# Nanobody edits at the helices and strand of a bacterial ABM domain

Target, a bacterial ABM domain-containing protein: MSKVSMVGKITCKDGQGDAMEAVFADMVAACKDESGLEIYSYHRGDNNTYWFFALMTNQEAMKGHGQNDAMKQAMAAFGSVMAAPPEMHVTTPVVANGFDC

Starting binder, a 118-residue nanobody: QLQLVESGGGLVQAGGSLRLSCTASGSTLIMGWFRQGPGKEREFVASIMVFFDVPYYADSVKGRFTISRDNAKNTLYLQMNSLKSEDTAVYYCAANAWTPTGDSGFHWGKGTRVTVSS

Co-folded model of the target and the binder:
Amino acid sequence: MSKVSMVGKITCKDGQGDAMEAVFADMVAACKDESGLEIYSYHRGDNNTYWFFALMTNQEAMKGHGQNDAMKQAMAAFGSVMAAPPEMHVTTPVVANGFDC
Amino acid sequence: QLQLVESGGGLVQAGGSLRLSCTASGSTLIMGWFRQGPGKEREFVASIMVFFDVPYYADSVKGRFTISRDNAKNTLYLQMNSLKSEDTAVYYCAANAWTPTGDSGFHWGKGTRVTVSS
Repeated sequence: MSKVSMVGKITCKDGQGDAMEAVFADMVAACKDESGLEIYSYHRGDNNTYWFFALMTNQEAMKGHGQNDAMKQAMAAFGSVMAAPPEMHVTTPVVANGFDC
Repeated sequence: QLQLVESGGGLVQAGGSLRLSCTASGSTLIMGWFRQGPGKEREFVASIMVFFDVPYYADSVKGRFTISRDNAKNTLYLQMNSLKSEDTAVYYCAANAWTPTGDSGFHWGKGTRVTVSS
């Protein structure tokens, strides 16, 4: 069965990049014990944008990620640094080097 | 197909309150409210990340409007307090559908009209 991935884009308020990246660091740290979350990364883009990728073993892992209370707490400051609603998409990996689909 | 059904619009006096509801037919990642006033472009009002219950508000409504969600009813709410004439608009519910196949994009409700009288 194919794994489940999520890709997304987050737009940061002008001048809030350091605060935004600190929120990402807390979010990644909050998820360190989620065995079903195989890859979780945030990437700095152009024009105050950030892009993320998440790879989960299956849909059950994705549901478990949504129930992570430490993650919810880490995201508390998220709304104050975002310039726009996030864009998020559930995807299915079809071919890759570096991980098994 | 994800369906979104709004309710709760109506006529209200300035300074008053109104609560909008939006029921979704399926799972969502983000839900939110947009509005379009007379002669204006559609604008963002508020959104909530469904999994994490994290709200985000446009500056023009911060402190007056509250977005919330009842997971058991799959229903999004917008509590609008201290209403002003400039809040007069058609309010649209919007959501990203959640699917394992990666289907994406916002789905829109038909809208509910809010009129704030002076």

The site had two parts. One was a methionine-rich helical surface that included the target's Met62, His65, Gly66, Met71 and Met75. The other ran from its Pro85 and Pro86 into a strand beginning at Glu87. The starting binder set Met49, Phe51 and Phe52 against the helices, and Leu29, Ile30 and Asn96 against the strand, with Trp98 touching both. Numbering is sequential along each chain and follows no antibody scheme.

Every structure and binding outcome here was computed, and none was measured. Each trial was built on, and compared with, the best design so far, called the baseline.

## The helical surface and the ends of the strand

Trial 1 made F52Y+T99R, and predicted affinity turned out higher. The binder's Tyr52 kept much of the old ring's helical packing, traded the target's Lys72 for Met88 and added a hydrogen bond to its His65. Where Thr99 had only grazed the target's Val90, the longer Arg99 hydrogen-bonded to the target's Thr92. The pose also shifted, and this trial alone could not divide the credit. Both edits entered the baseline.

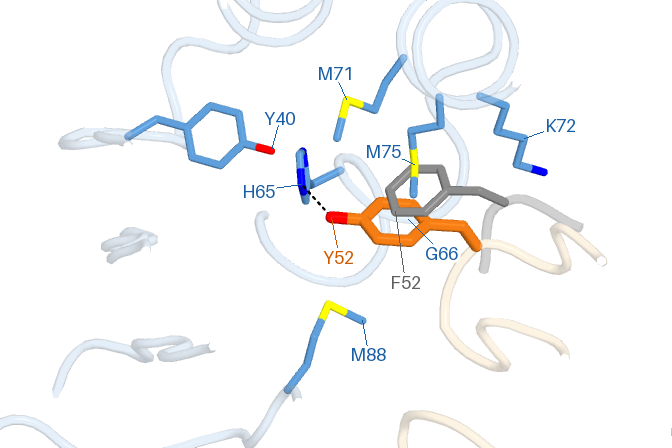
F52Y, with the old side chain in gray, the new one in orange and target residues including His65, Met71 and Met75 in blue. Dashes in these pictures mark polar contacts in a single prediction; only those that persist from model to model count as bonds in the text.

In trial 2, G105V left the modelled binder about as sticky toward the target as before. Gly105 had brushed the target's Glu87, and valine found no lasting partner. A salt bridge appeared between the binder's Asp59 and the target's Lys13 without evident benefit, and glycine stayed.

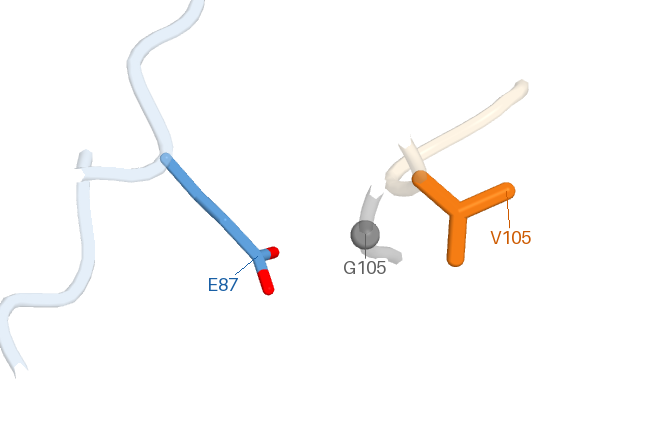
G105V beside the target's Glu87.

Trial 3 introduced F106Y, and the result was an improvement in predicted binding. Phe106 had rested on the target's Pro85, whereas tyrosine lay against its Glu87 and hydrogen-bonded to the backbone of its Pro86. A proline's backbone can accept a hydrogen bond, so the added hydroxyl probably helped by supplying a donor. Tyr106 was carried forward.

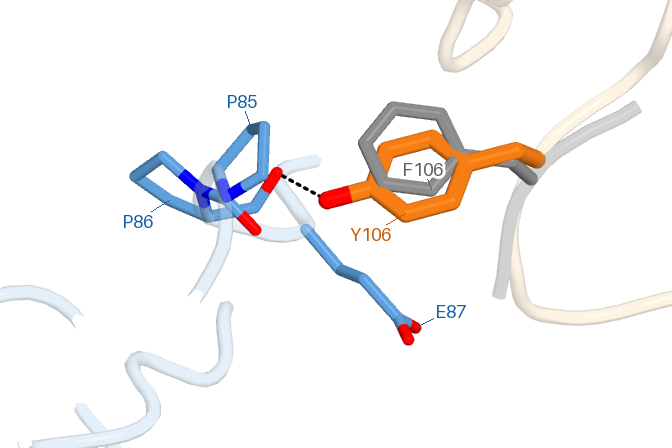
F106Y with the target's Pro85, Pro86 and Glu87.

Engineered into the baseline in trial 4, L29F+I30K greatly loosened predicted binding. Leu29 had covered the target's Met88, His89 and Val90, and Ile30 its Pro86 and Met88. The edited binder could not be placed reliably, leaving no new contacts to read. A bulkier ring or a charge on this largely nonpolar patch could have been responsible, and neither edit was kept.

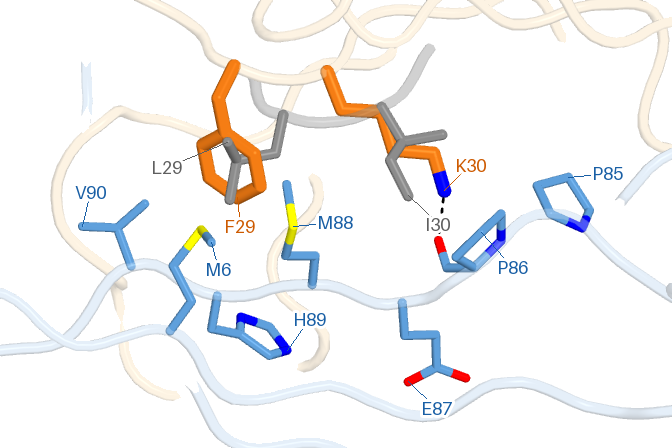
L29F+I30K near the target's Met6 and its stretch from Pro85 to Val90.

After R99D in trial 5, computed affinity was lower. Arg99 had lain against the target's Thr91 and hydrogen-bonded to its Thr92, while aspartate made no consistent contact, plausibly for lack of reach. Farther away, the binder's Tyr56 lost its hold on the target's Met75 backbone and Phe78. Arginine was retained.

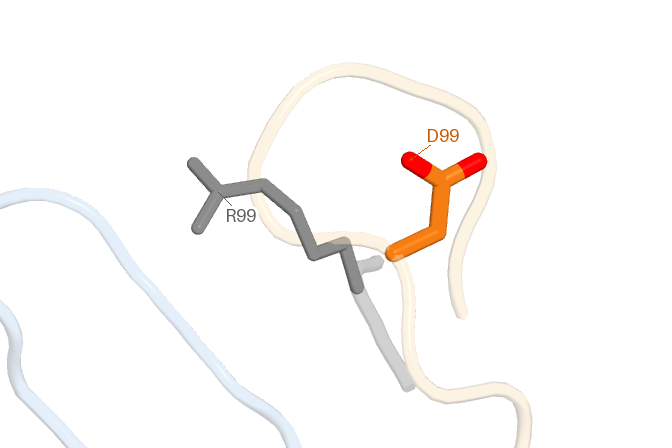
R99D, with the old binder laid onto the new pose and no target residue near enough to draw.

In trial 6, S47V+R99N rendered the modelled binder less sticky, and the pair was dropped. Valine touched the target's Pro85 just as serine had, but Asn99 gave up the target's Thr91 and Thr92. Backbone hydrogen bonds from the binder's Ala97 and Trp98 to the target's His89 and Val90 also disappeared. These losses pointed toward position 99, although a cost from Val47 could not be excluded.

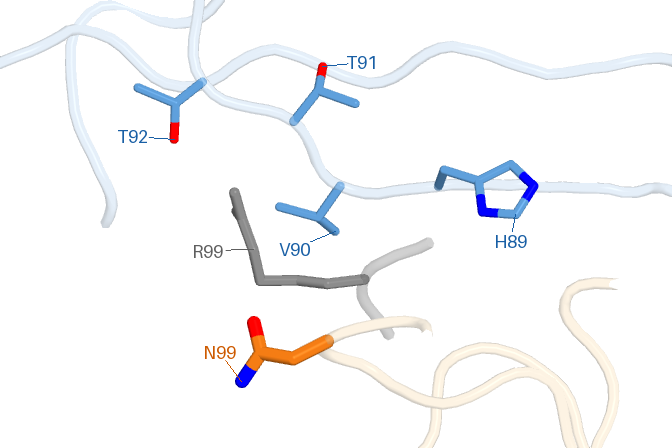
R99N alongside the target's His89, Val90, Thr91 and Thr92.

Introducing Y52N in trial 7 brought a steep decline in predicted binding. Tyr52 had hydrogen-bonded to the target's His65 while also covering its Gly66, Met71 and Met75. With asparagine, no dependable pose emerged. A small amide can form hydrogen bonds, but it probably could not replace a broad ring among methionines. Tyr52 stayed.

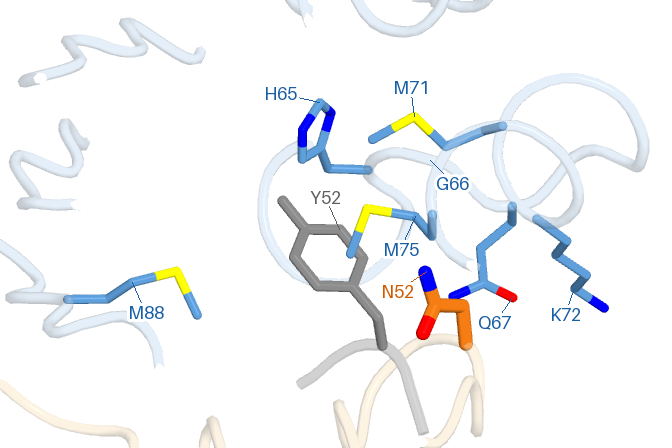
Y52N among target residues including His65, Gly66, Met71 and Met75.

## Between the helices and the strand

Built into the baseline in trial 8, I30Y+W98A roughly preserved predicted binding. Tyr30 met the target's Pro85 and Pro86, where isoleucine had met Pro86 and Met88. Ala98 lost tryptophan's packing against the target's Met62 and Val90 but kept the backbone hydrogen bond to Val90. Either the indole ring contributed little, or Tyr30 and new contacts elsewhere made up for it. The baseline did not change.

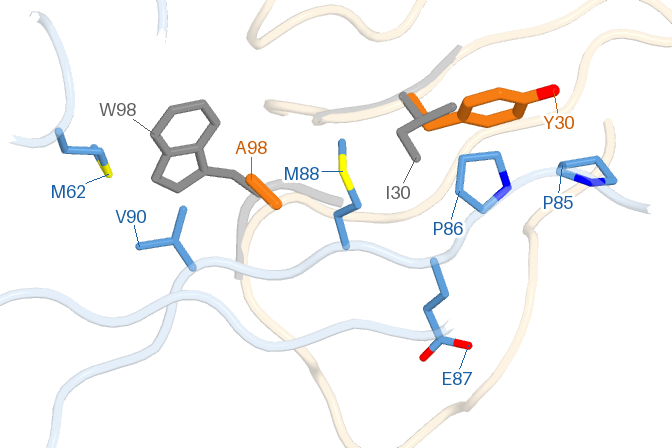
I30Y+W98A with target residues including Met62, Pro85, Pro86 and Val90.

Predicted affinity following M49V+F51N in trial 9 turned out far lower. Val49 still touched the target's Met75 and exchanged its Pro86 for Met88. Phe51 had nestled against the target's Met6, Met62, His65 and Gly66, whereas Asn51 made only a backbone hydrogen bond to its Gln67. The pose moved, and the binder's Tyr52 lost its bond to the target's His65. Reduced hydrophobic coverage was a likely cause, though neither edit was tested alone. Both were discarded.

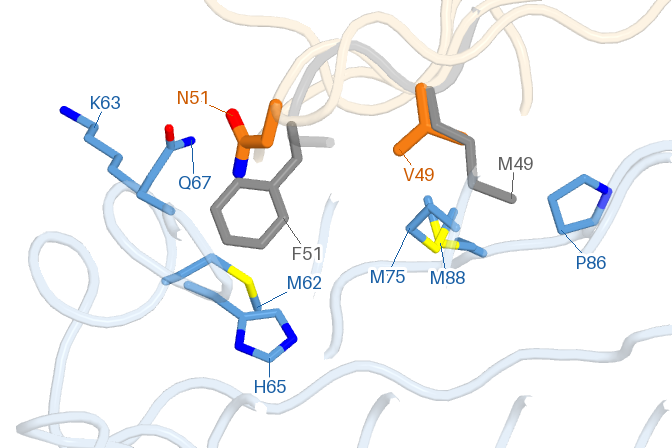
M49V+F51N, with the old binder laid onto the new pose, near target residues including Met62, Gln67 and Met75.

## Along the strand

In trial 10, R99G made the binder less sticky in the prediction and was not kept. Glycine had no side chain to reach the target's Thr91 and Thr92, and the binder's Ala97 and Trp98 lost their backbone bonds to the strand. This suggested that arginine also helped to hold the neighboring loop residues in place.

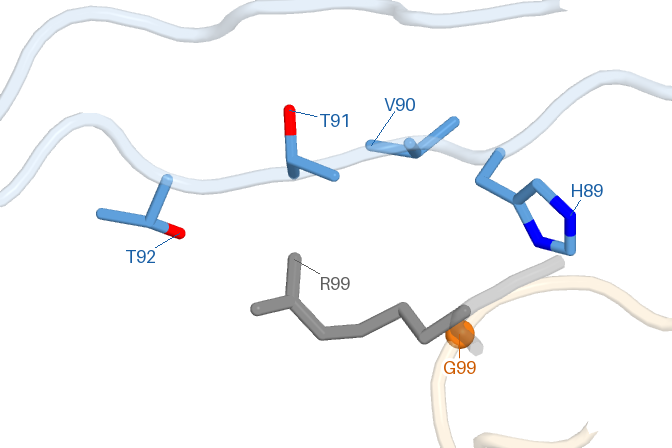
R99G beside the target's residues from His89 to Thr92.

Trial 11 introduced R99T, restoring the starting residue, and predicted binding declined. Threonine merely skimmed the target's His89 and made neither of arginine's contacts with Thr91 and Thr92. Because Tyr52 remained, this reversal showed that Arg99 made its own contribution to the baseline, where it stayed. Every shorter replacement had lost those same contacts, consistent with a need for reach.

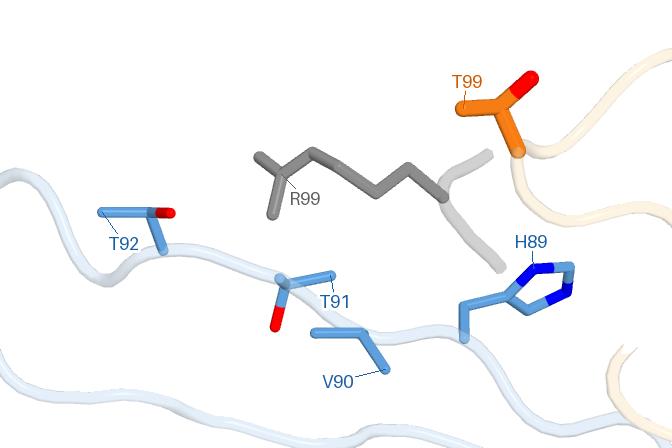
R99T with the target's His89, Val90, Thr91 and Thr92.

Placed in the baseline in trial 12, L29Y loosened computed binding. Tyrosine kept leucine's contacts with the target's Met88 and Val90 but lost His89, and the binder's Asn96 no longer hydrogen-bonded to the target's Met88 backbone. The larger ring may have disturbed the fit along the strand. Leu29 remained.

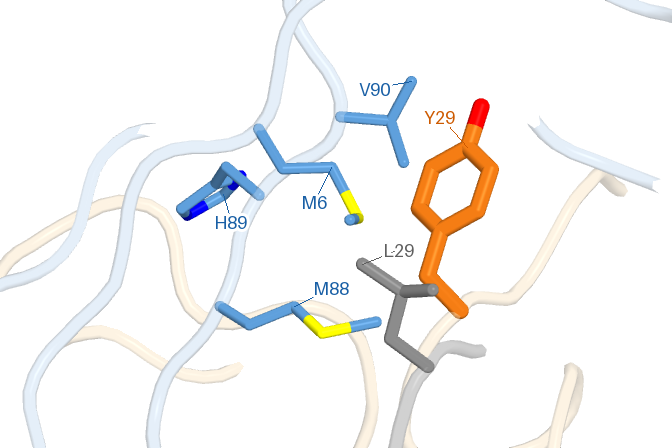
L29Y near the target's Met6, Met88, His89 and Val90.

With G105F in trial 13, predicted affinity came out much lower. Glycine had scarcely reached the target's Glu87, while phenylalanine leaned on its His89. However, the binder's Pro100 lost the target's Thr91, and its Phe51 lost the target's His65. Since valine had been tolerated here, the likely problem was the size of the ring. Gly105 was kept.

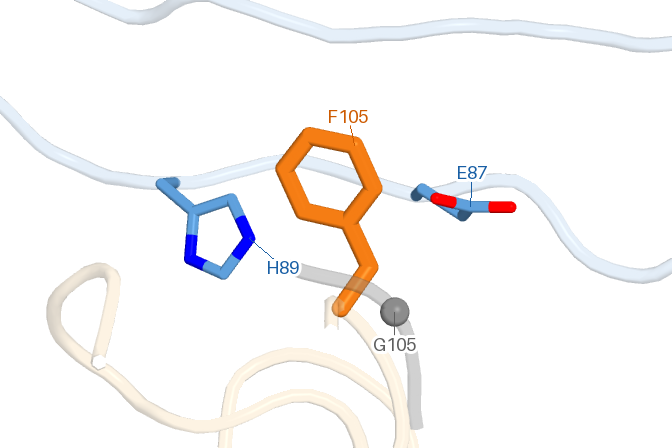
G105F with the target's Glu87 and His89.

## The methionine-rich face and the adjoining strand

In trial 14, F51L rendered the modelled binder stickier toward the target. Leucine kept the ring's contacts with the target's Met6, Met62 and Gly66 and let go of its His65, while the binder's Leu29 lost the target's Val90. The contacts alone did not explain the gain, although a smaller aliphatic side chain may have fitted more easily between the methionines. Leu51 joined the baseline.

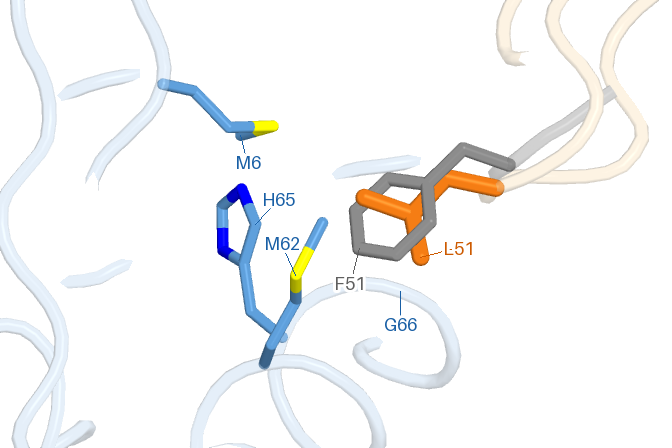
F51L among the target's Met6, Met62, His65 and Gly66.

Introducing L51Y in trial 15 produced a large drop in predicted binding. Tyrosine hydrogen-bonded to the backbone of the target's Met62 and Gly66 but lost leucine's contact with its Met6. The binder's Tyr56 and Ala97 also lost their hydrogen bonds to the target. Phenylalanine had been workable here, so the hydroxyl was the likely difficulty, perhaps satisfied at the expense of bonds elsewhere. Leucine stayed.

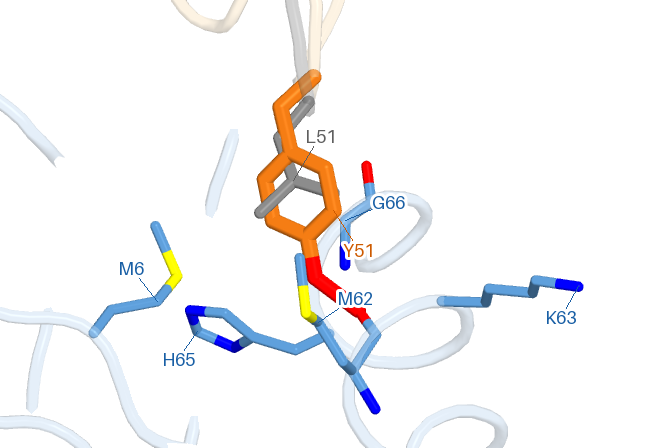
L51Y with the target's Met6, Met62, Lys63, His65 and Gly66.

Engineered into the baseline in trial 16, M49Y+Y56L sharply weakened predicted binding. Tyr49 touched the same target residues as methionine had: Met75, Pro86 and Met88. Leu56 retained only the target's Met82, giving up Phe78, Gly79 and the hydrogen bond to the Met75 backbone. The binder's Arg99 also lost its contacts. Removing the ring and hydroxyl at 56 was a plausible cause, but so was crowding at 49, and both edits were set aside.

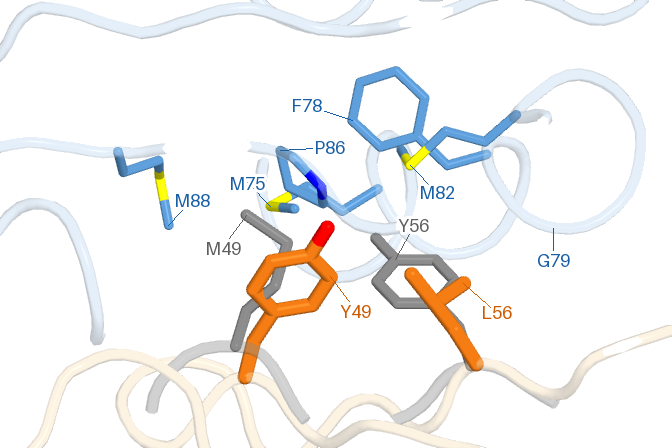
M49Y+Y56L against target residues including Met75, Phe78, Met82 and Pro86.

Computed affinity following A97P in trial 17 was essentially unchanged. Proline kept alanine's backbone hydrogen bond to the target's His89 and added packing against that residue. The position apparently accommodated the rigid ring without profiting from it, and Ala97 remained.

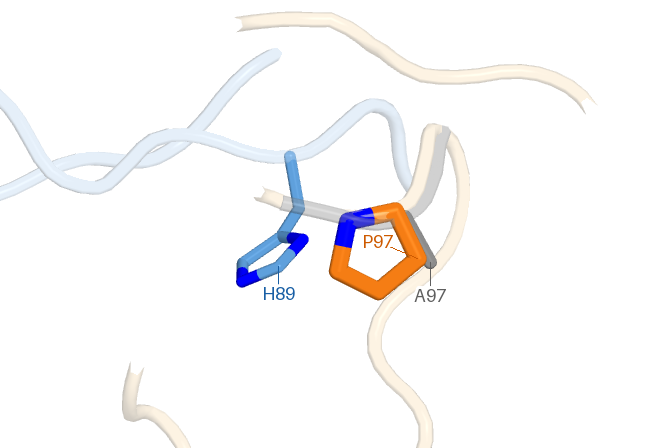
A97P beside the target's His89.

## The whole interface

The best design carried F51L+F52Y+T99R+F106Y. It was predicted to bind far better than the starting nanobody, with moderate confidence in the modelled interface.

Final binder: QLQLVESGGGLVQAGGSLRLSCTASGSTLIMGWFRQGPGKEREFVASIMVLYDVPYYADSVKGRFTISRDNAKNTLYLQMNSLKSEDTAVYYCAANAWRPTGDSGYHWGKGTRVTVSS

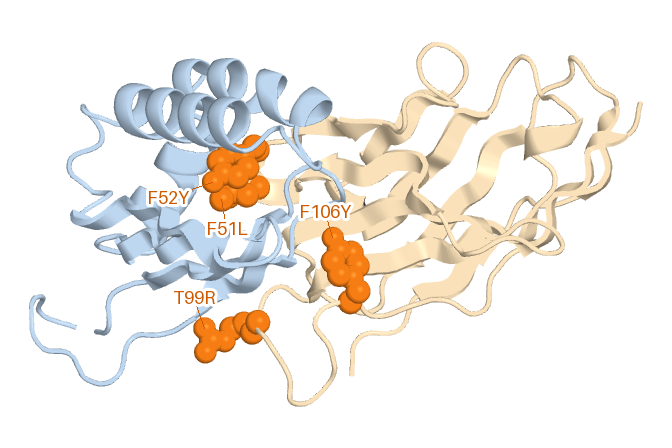
The final complex, with the target in pale blue, the binder in pale orange and side chains that differ from the start as orange spheres.

On the helical side, the predictions favored hydrophobic coverage with a few well-placed hydroxyls. The binder's Leu51 suited the target's Met6 and Met62. Its Tyr52 covered the target's Met71 and Met75 and bonded to His65, although the advantage over phenylalanine was never isolated. The binder's Met49 and Tyr56 extended that coverage toward the target's Met82 and Pro86.

Along the strand, they favored aliphatic residues at binder positions 29 and 30, and intact hydrogen bonds from positions 96 to 98. These were flanked by the binder's Tyr106, bonded to the target's Pro86 backbone, and its long Arg99, which reached the target's Thr91 and Thr92.

They disfavored short side chains at binder position 99, asparagine at 52, tyrosine at 29 or 51, and phenylalanine at 105, as well as the pairs L29F+I30K, M49V+F51N and M49Y+Y56L. A new local contact was a poor guide by itself, since Tyr51 and Phe105 each made one while contacts elsewhere were lost and predicted binding fell sharply.